Client: Which surface of this nucleotidyltransferase domain protein from Clostridia does my minibinder cover?

The target is MDSRNVIRNIAEKYNLQSVGIFGSRSRGDNREDSDYDIFVIGSLSLDEELKLESELENLLNDNVDVVKINENTDKLLLKNIVNDAEVIYSKNNAFENLYKFIERFFIENSDFIHRRETDLID

The starting binder is SSFEELMIILIYYLMMLIYYYRAYKARVADGDGDDDEEIIELLRRFVMMYVRKIKRTLRAIRRQ

Predicted structure:
């Protein structure tokens, strides 16, 4: 079974709002021993998150790291994930809304960074 | 040796995993406010981080 179909089926089992691949596997520069980096959006307990990760490792026969993301996720991590994302599915615009959130977050903070650079010139 | 160093690191990560998992479960059981949601989320992230560290260490041990 194709890896994306495996990930989709498991994500649907857990009623996730969105799931996708990021990191080296999404960019196509993975090595044979690289982990699958999989983001999930949705309501999961810690025990469900651990079980989901283990099930994916068994079905993919590979190392898997599942990263649950939301608006409270570290903003640099979140930016990196959404910029590298290969989205398998997204219900109710869950991924798209998070993408818009982090894009806006960094636009609003870019003025502060630009202003600091101008101050240093003086 | 390299194997002994990896086993020591593995034991440390297991101790950290157990500590943070217990802290998470205790906070979830006692949580009754918005402040606890931020702490619970942080503890969840630490648990997942140490799970990843353990998996990488086990992989390194197998390559010995």
């Amino acid at each position: 079974m194709d890896s994306r179909n495996v990930i989709r089926n498991i994500a649907e089992k857990y009623n996730l709002q969105s799931v996708g691949i990021f990191g080296s596997r999404s960019r196509g520069d993975n090595r044979e021993d690289s982990d699958y980096d999989i983001f999930v959006i949705g309501s999961l307990s810690l025990d469900e998150e651990l079980k989901l990760e283990s099930e994916l490792e068994n079905l993919l026969n590979d190392n898997v790291d599942v990263v649950k993301i939301n608006e409270n996720t570290d903003k640099l991590l979140l930016k990196n994930i959404v910029n590298d994302a290969e989205v398998i599915y997204s219900k109710n615009n869950a991924f798209e809304n998070l993408y818009k959130f982090i894009e806006r977050f960094f636009i609003e903070n870019s003025d502060f960074i630009h202003r600091r650079e101008t101050d240093l010139i003086d | 040796s390299s194997f002994e160093e990896l086993m020591i690191i593995l034991i440390y990560y297991l101790m950290m995993l157990i500590y943070y998992y217990r802290a998470y479960k205790a906070r979830v059981a006692d949580g009754d406010g918005d402040d606890d949601e931020e702490i619970i989320e942080l503890l969840r992230r630490f648990v997942m981080m140490y799970v990843r560290k353990i998996k990488r260490t086990l992989r390194a041990i197998r390559r010995q």

Consultant: It covers a helix bearing target L46 and L50 among the acidic D47, E49, E53 and E57, plus the neighboring strand around D65 and nearby loops. The binder faces this surface with two helices. Every structure and outcome here is computed, with no laboratory measurement behind it. Each mutant is made from, and compared with, the incumbent, the best design so far.

Client: Describe the change in predicted affinity from Y24L+R52M.

Consultant: It falls sharply. Binder Y24, on the first helix, rests against target L46, while R52, on the second, forms salt bridges with target D37 and D65. The mutant has no reliable pose. Methionine cannot pair with acids and leucine lacks the ring, so either could be responsible.

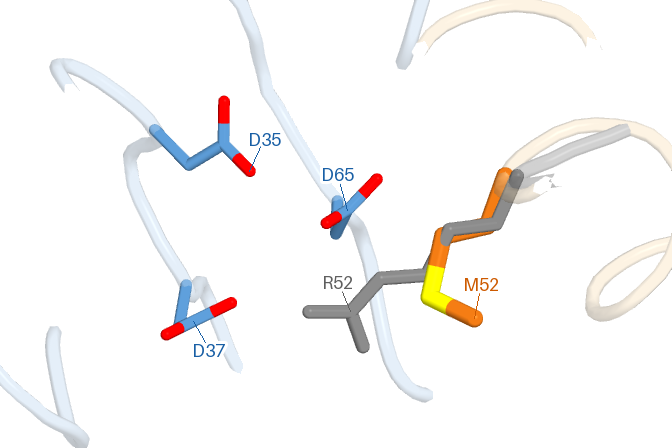
R52M near target D35, D37 and D65, with the old side chain gray, the new one orange and target residues blue. Here and below, any dashes link polar atoms that lie close in one sampled model; the text goes by what most predictions agree on, which may be fewer bonds.

Client: Is Y21I+Y24F predicted to improve binding?

Consultant: No, it makes it far worse, with no convincing placement. Both binder tyrosines lie against target L46, and Y21 also hydrogen-bonds to target D47. The replacements stay hydrophobic but lack hydroxyls, which suggests that greasiness alone is insufficient here.

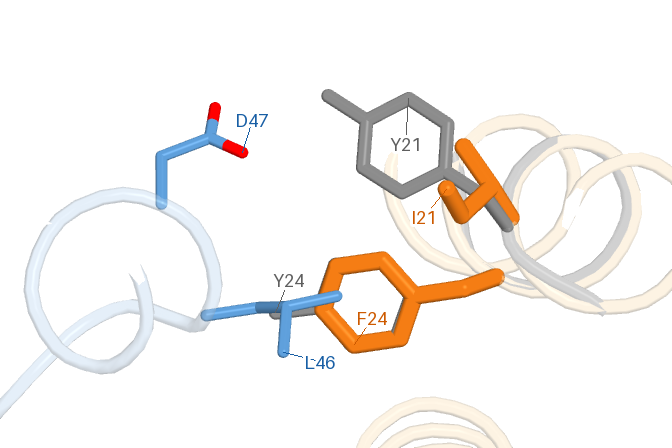
Y21I+Y24F laid onto the earlier pose, beside target L46 and D47.

Client: Should S1P+L14T+V47T+M48L keep, gain or lose binding?

Consultant: It is likely to gain, and becomes the incumbent. Binder positions 1 and 14 make no lasting target contact before or after. On the second helix, T47 meets target L46 as valine did, and L48 inherits methionine's contacts with target L46, E49 and L50. Leucine may fit that patch with less flexibility, but the unchanged contacts don't explain the gain.

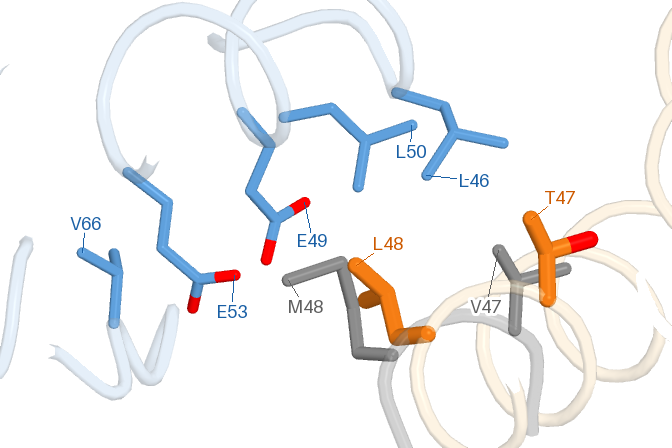
M48L and V47T with target L46, E49, L50, E53 and V66.

Client: What's the predicted effect of D30N+K55R?

Consultant: Negative. Binder position 30 stays off the interface. At 55, arginine keeps lysine's salt bridges to target E53 and E57 and touches S54, but gives up target D65 and the V64 backbone. The pose shifts: binder R59 trades target D35 for E57, and binder K25 loses target D47. That rearrangement may be the cost, though neither mutation is isolated.

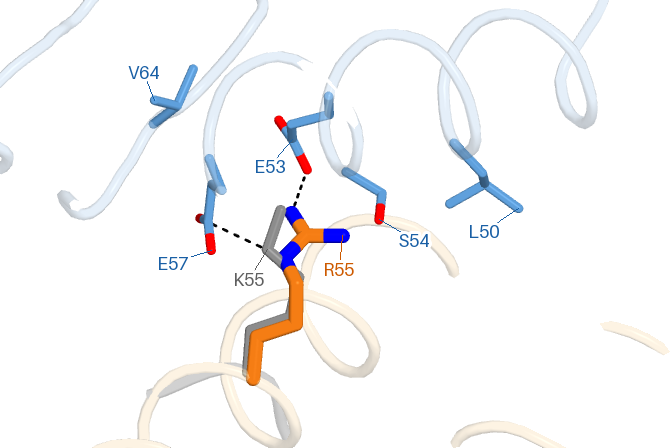
K55R near target E53, S54, E57 and V64, with the old binder laid onto the new pose.

Client: How does predicted affinity change with K25Q+R45P+L48Y+R59E?

Consultant: It drops steeply, and no dependable pose emerges. Binder K25 and R59 give up the charges that pair with target D47 and D35. Tyrosine may crowd the leucine patch at binder position 48, and although R45 has no steady target contact, proline there could disrupt the second helix.

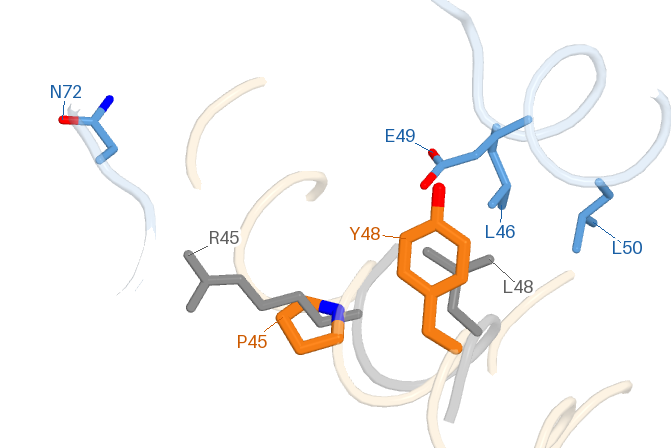
L48Y and R45P laid onto the earlier pose, near target L46, E49, L50 and N72.

Client: Does I54V+K55R improve predicted binding?

Consultant: No, it's roughly neutral, so the incumbent stays. Binder position 54 is off the interface with either residue. R55 again keeps target E53 and E57 while releasing D65 and V64, and now hydrogen-bonds to the target L50 backbone. Binder R59 switches from target D35 to E57. These exchanges seem to balance.

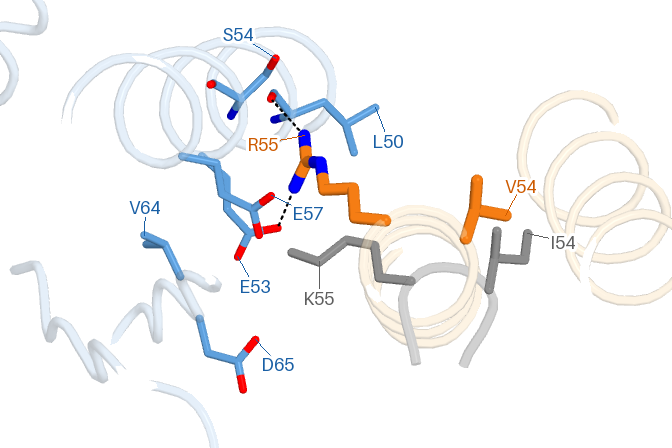
K55R and I54V with target L50, E53, S54, E57, V64 and D65.

Client: Is L17F+K55R expected to keep, gain or lose binding?

Consultant: Likely to gain, and both mutations carry forward. Binder L17, on the first helix, has no steady contact, whereas the larger phenylalanine reaches target L50, which binder Y21 now touches too. R55 pairs with target E53 and E57, and R59 again moves to target E57. Since K55R also appears in a worse and a neutral mutant, better covering of L50 is the plausible explanation, though L17F is never tested alone.

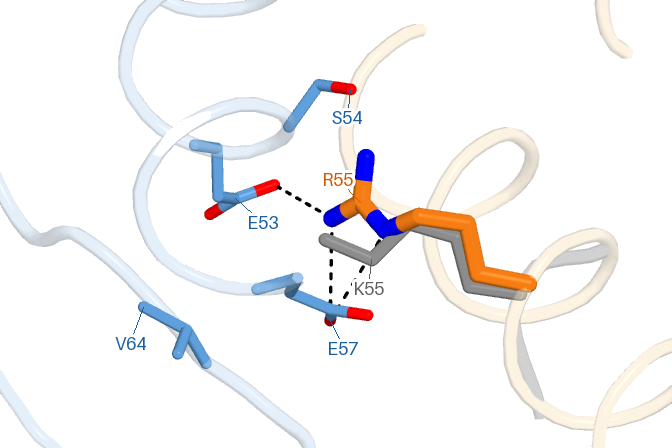
K55R near target E53, S54, E57 and V64, with the old binder laid onto the new pose.

Client: In brief, what's the modelled effect of Y24E+R55F?

Consultant: Strongly negative, leaving no trustworthy pose. Binder position 24 trades a ring against target L46 for a negative charge near an acidic surface. Position 55 trades its salt bridges with target E53 and E57 for an uncharged ring. Both look mismatched to their surroundings.

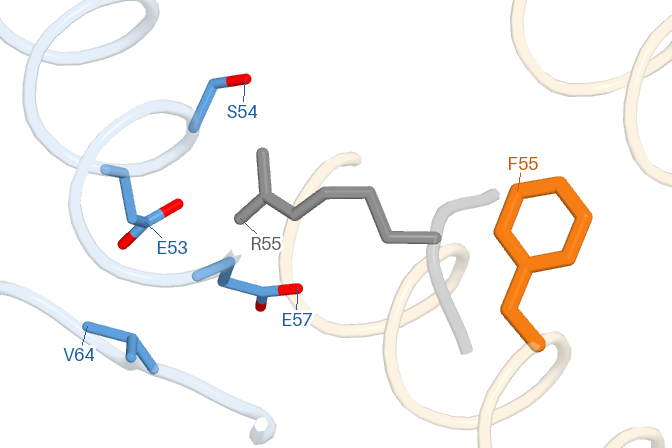
R55F laid onto the earlier pose, beside target E53, S54, E57 and V64.

Client: Describe what R45L+V51A does to predicted affinity.

Consultant: It rises, making this the incumbent. Binder position 45 has no steady contact either way, and A51 only grazes target L50, where valine packed. Meanwhile binder R56 gains a salt bridge to target E57 and hydrogen bonds to target N63 and the V64 backbone. A smaller residue at 51 may let the helix settle more favorably, though R45L could contribute.

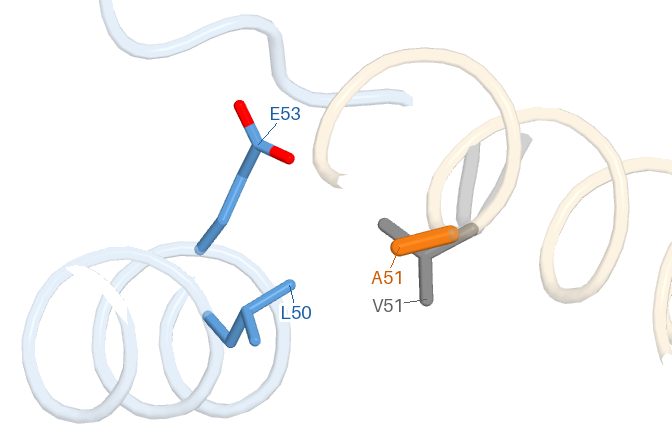
V51A beside target L50 and E53.

Client: Is binding predicted to improve with T47I+R52Q?

Consultant: No, it gets much worse. Binder I47 touches target L46 and L50 just as threonine does. Q52 hydrogen-bonds to target E53 and D65, but loses arginine's salt bridges to them and its bond to the target V66 backbone. Binder Y21 also slips off target L50, and K25 off target D47. Neutral hydrogen bonds seem a poor substitute for charge, although isoleucine's bulk may matter too.

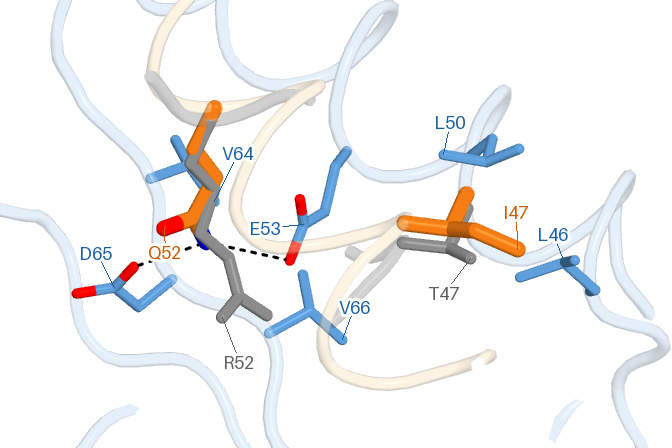
R52Q and T47I with target L46, L50, E53, V64, D65 and V66.

Client: Should F17I+Y24D+R52T+R56V keep, gain or lose binding?

Consultant: Likely to lose heavily, with no credible pose. The binder gives up its rings against target L50 and L46, plus the arginines that engage target E53, E57 and D65. With hydrophobic and charged contacts changing together, the blame can't be divided.

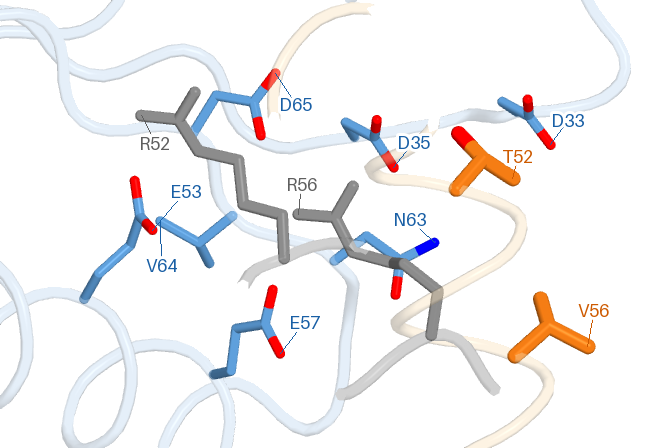
R52T and R56V laid onto the earlier pose, near target E53, E57, N63, V64 and D65.

Client: And the predicted effect of R52T+R56Q, briefly?

Consultant: Very negative. Binder T52 scarcely reaches target E53, and Q56 only brushes target N63. The arginines' salt bridges and their hydrogen bonds to the target strand's backbone are gone. With the first helix unchanged, this points to a need for length and positive charge in at least one of these positions.

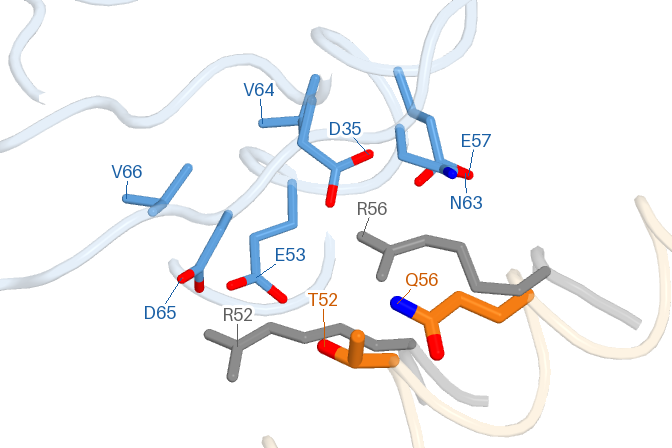
R56Q and R52T with target E53, E57, N63, V64, D65 and V66.

Client: What change in predicted affinity comes with Y21L+R55Q?

Consultant: A large fall, and the pose becomes uncertain. Binder Y21 spans target L46 and L50 and hydrogen-bonds to D47, a bond leucine cannot make. Glutamine at binder position 55 cannot form the salt bridges to target E53 and E57. Either loss could account for it.

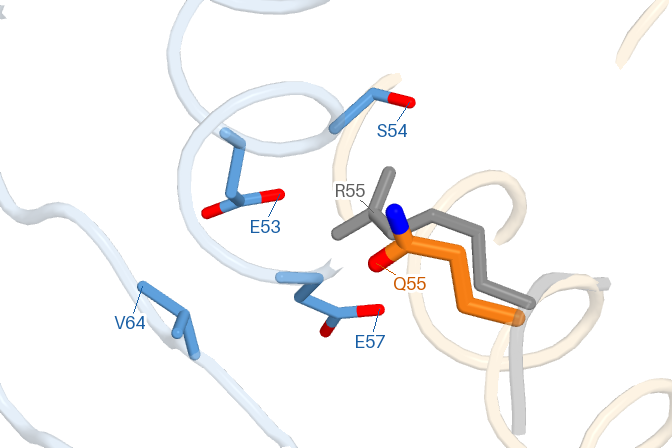
R55Q laid onto the earlier pose, beside target E53, S54, E57 and V64.

Client: Does R52H+R55Q improve modelled binding?

Consultant: No, it is far worse. Binder H52 manages a hydrogen bond to target E53 and Q55 lies against target E57, but neither makes a salt bridge. Binder R56 also loses its bonds to target E57, N63 and V64. Histidine is shorter than arginine and mostly neutral, and the arginines appear to work as a network.

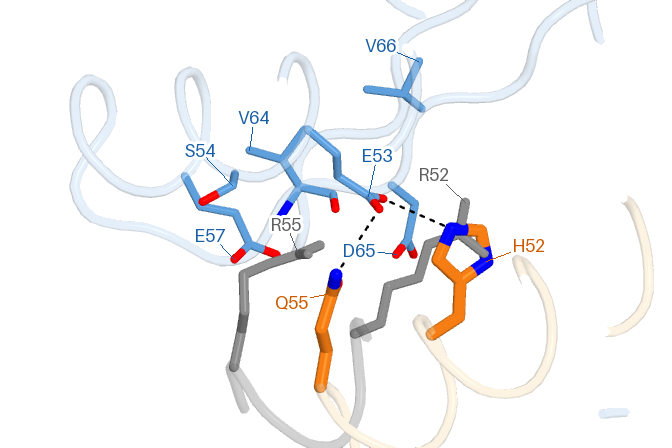
R52H and R55Q with target E53, S54, E57, V64, D65 and V66.

Client: Is F17M+Y24L+L48M+R52E expected to keep, gain or lose binding?

Consultant: Likely to lose a great deal, with no settled placement. Glutamate at binder position 52 would face target E53 and D65, presumably repelling them. The rings against target L50 and L46 also go. L48M restores a residue the starting binder accommodates, making it a weaker suspect.

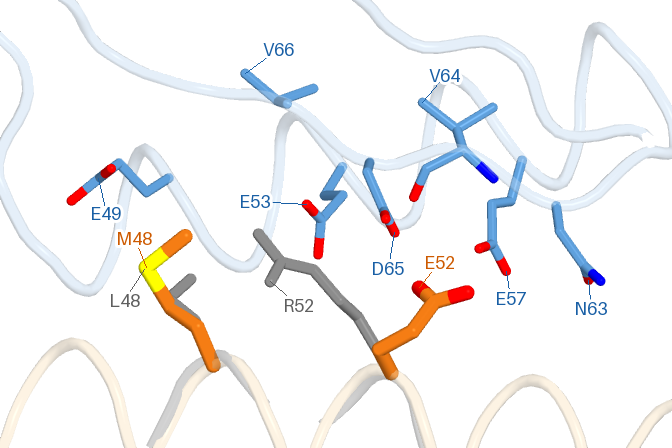
R52E and L48M laid onto the earlier pose, near target E49, E53, D65 and V66.

Client: What's the computed effect of Y21D+R44A, in short?

Consultant: Strongly negative. Binder D21 abandons the packing on target L46 and L50 and puts a negative charge beside target D47, tyrosine's hydrogen-bond partner. On the second helix, A44 touches target L46 and escapes arginine's like-charge neighbor, target K68, but forfeits the salt bridge to target E49. Any relief seems outweighed.

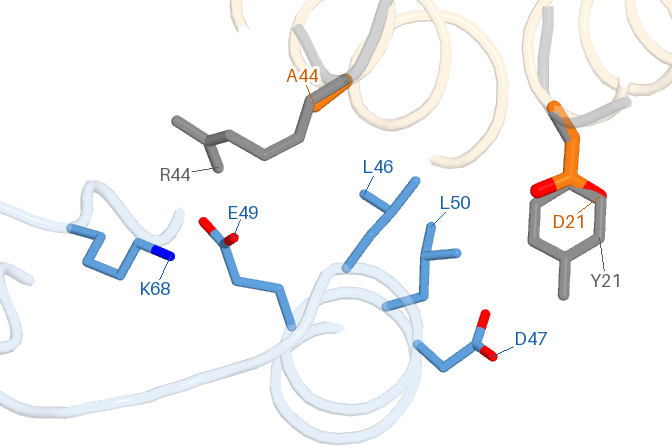
Y21D and R44A with target L46, D47, E49, L50 and K68.

Client: Describe the shift in predicted affinity from Y24F+K25F.

Consultant: It falls a long way, and no reliable pose remains. Binder F24 keeps a ring that could meet target L46 but lacks the hydroxyl, while F25 cannot replace lysine's salt bridge to target D47. That lost pairing is a plausible cause, but the other Y24F mutant also fares badly, so the hydroxyl may matter.

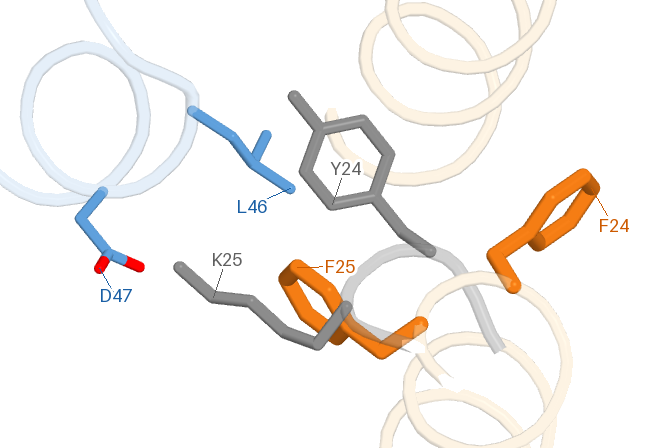
Y24F+K25F laid onto the earlier pose, beside target L46 and D47.

Client: Which design comes out best overall?

Consultant: The incumbent carrying S1P+L14T+L17F+R45L+V47T+M48L+V51A+K55R. Its predicted binding is far better than the starting binder's, and its modelled interface is confident.

Its sequence is PSFEELMIILIYYTMMFIYYYRAYKARVADGDGDDDEEIIELLRLFTLMYARKIRRTLRAIRRQ

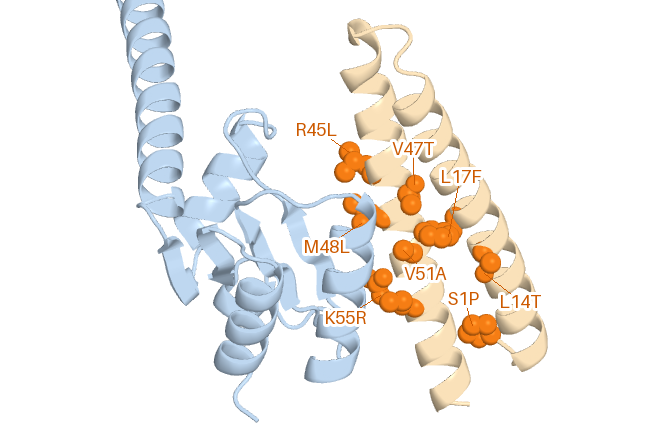
The final complex, target pale blue and binder pale orange, with side chains that differ from the start as orange spheres.

Client: What does this target want from a binder?

Consultant: The predictions favor a hydrophobic cover for target L46 and L50, bordered by positive charge. The cover comes from aromatic binder residues F17, Y21 and Y24, alongside T47 and L48, with a small residue suiting position 51. Y21 adds a hydrogen bond to target D47, while binder K25 and R44 pair with target D47 and E49.

Further along, they favor long, positive side chains at binder positions 52, 55 and 56. Arginines there engage target E53, E57 and D65 and the strand's backbone, with binder R59 reaching target D62 and N63.

They disfavor acids facing this surface, neutral replacements for those arginines, loss of the tyrosines, and probably proline within the second helix. Because mutations always come in groups, each single-position preference remains an inference.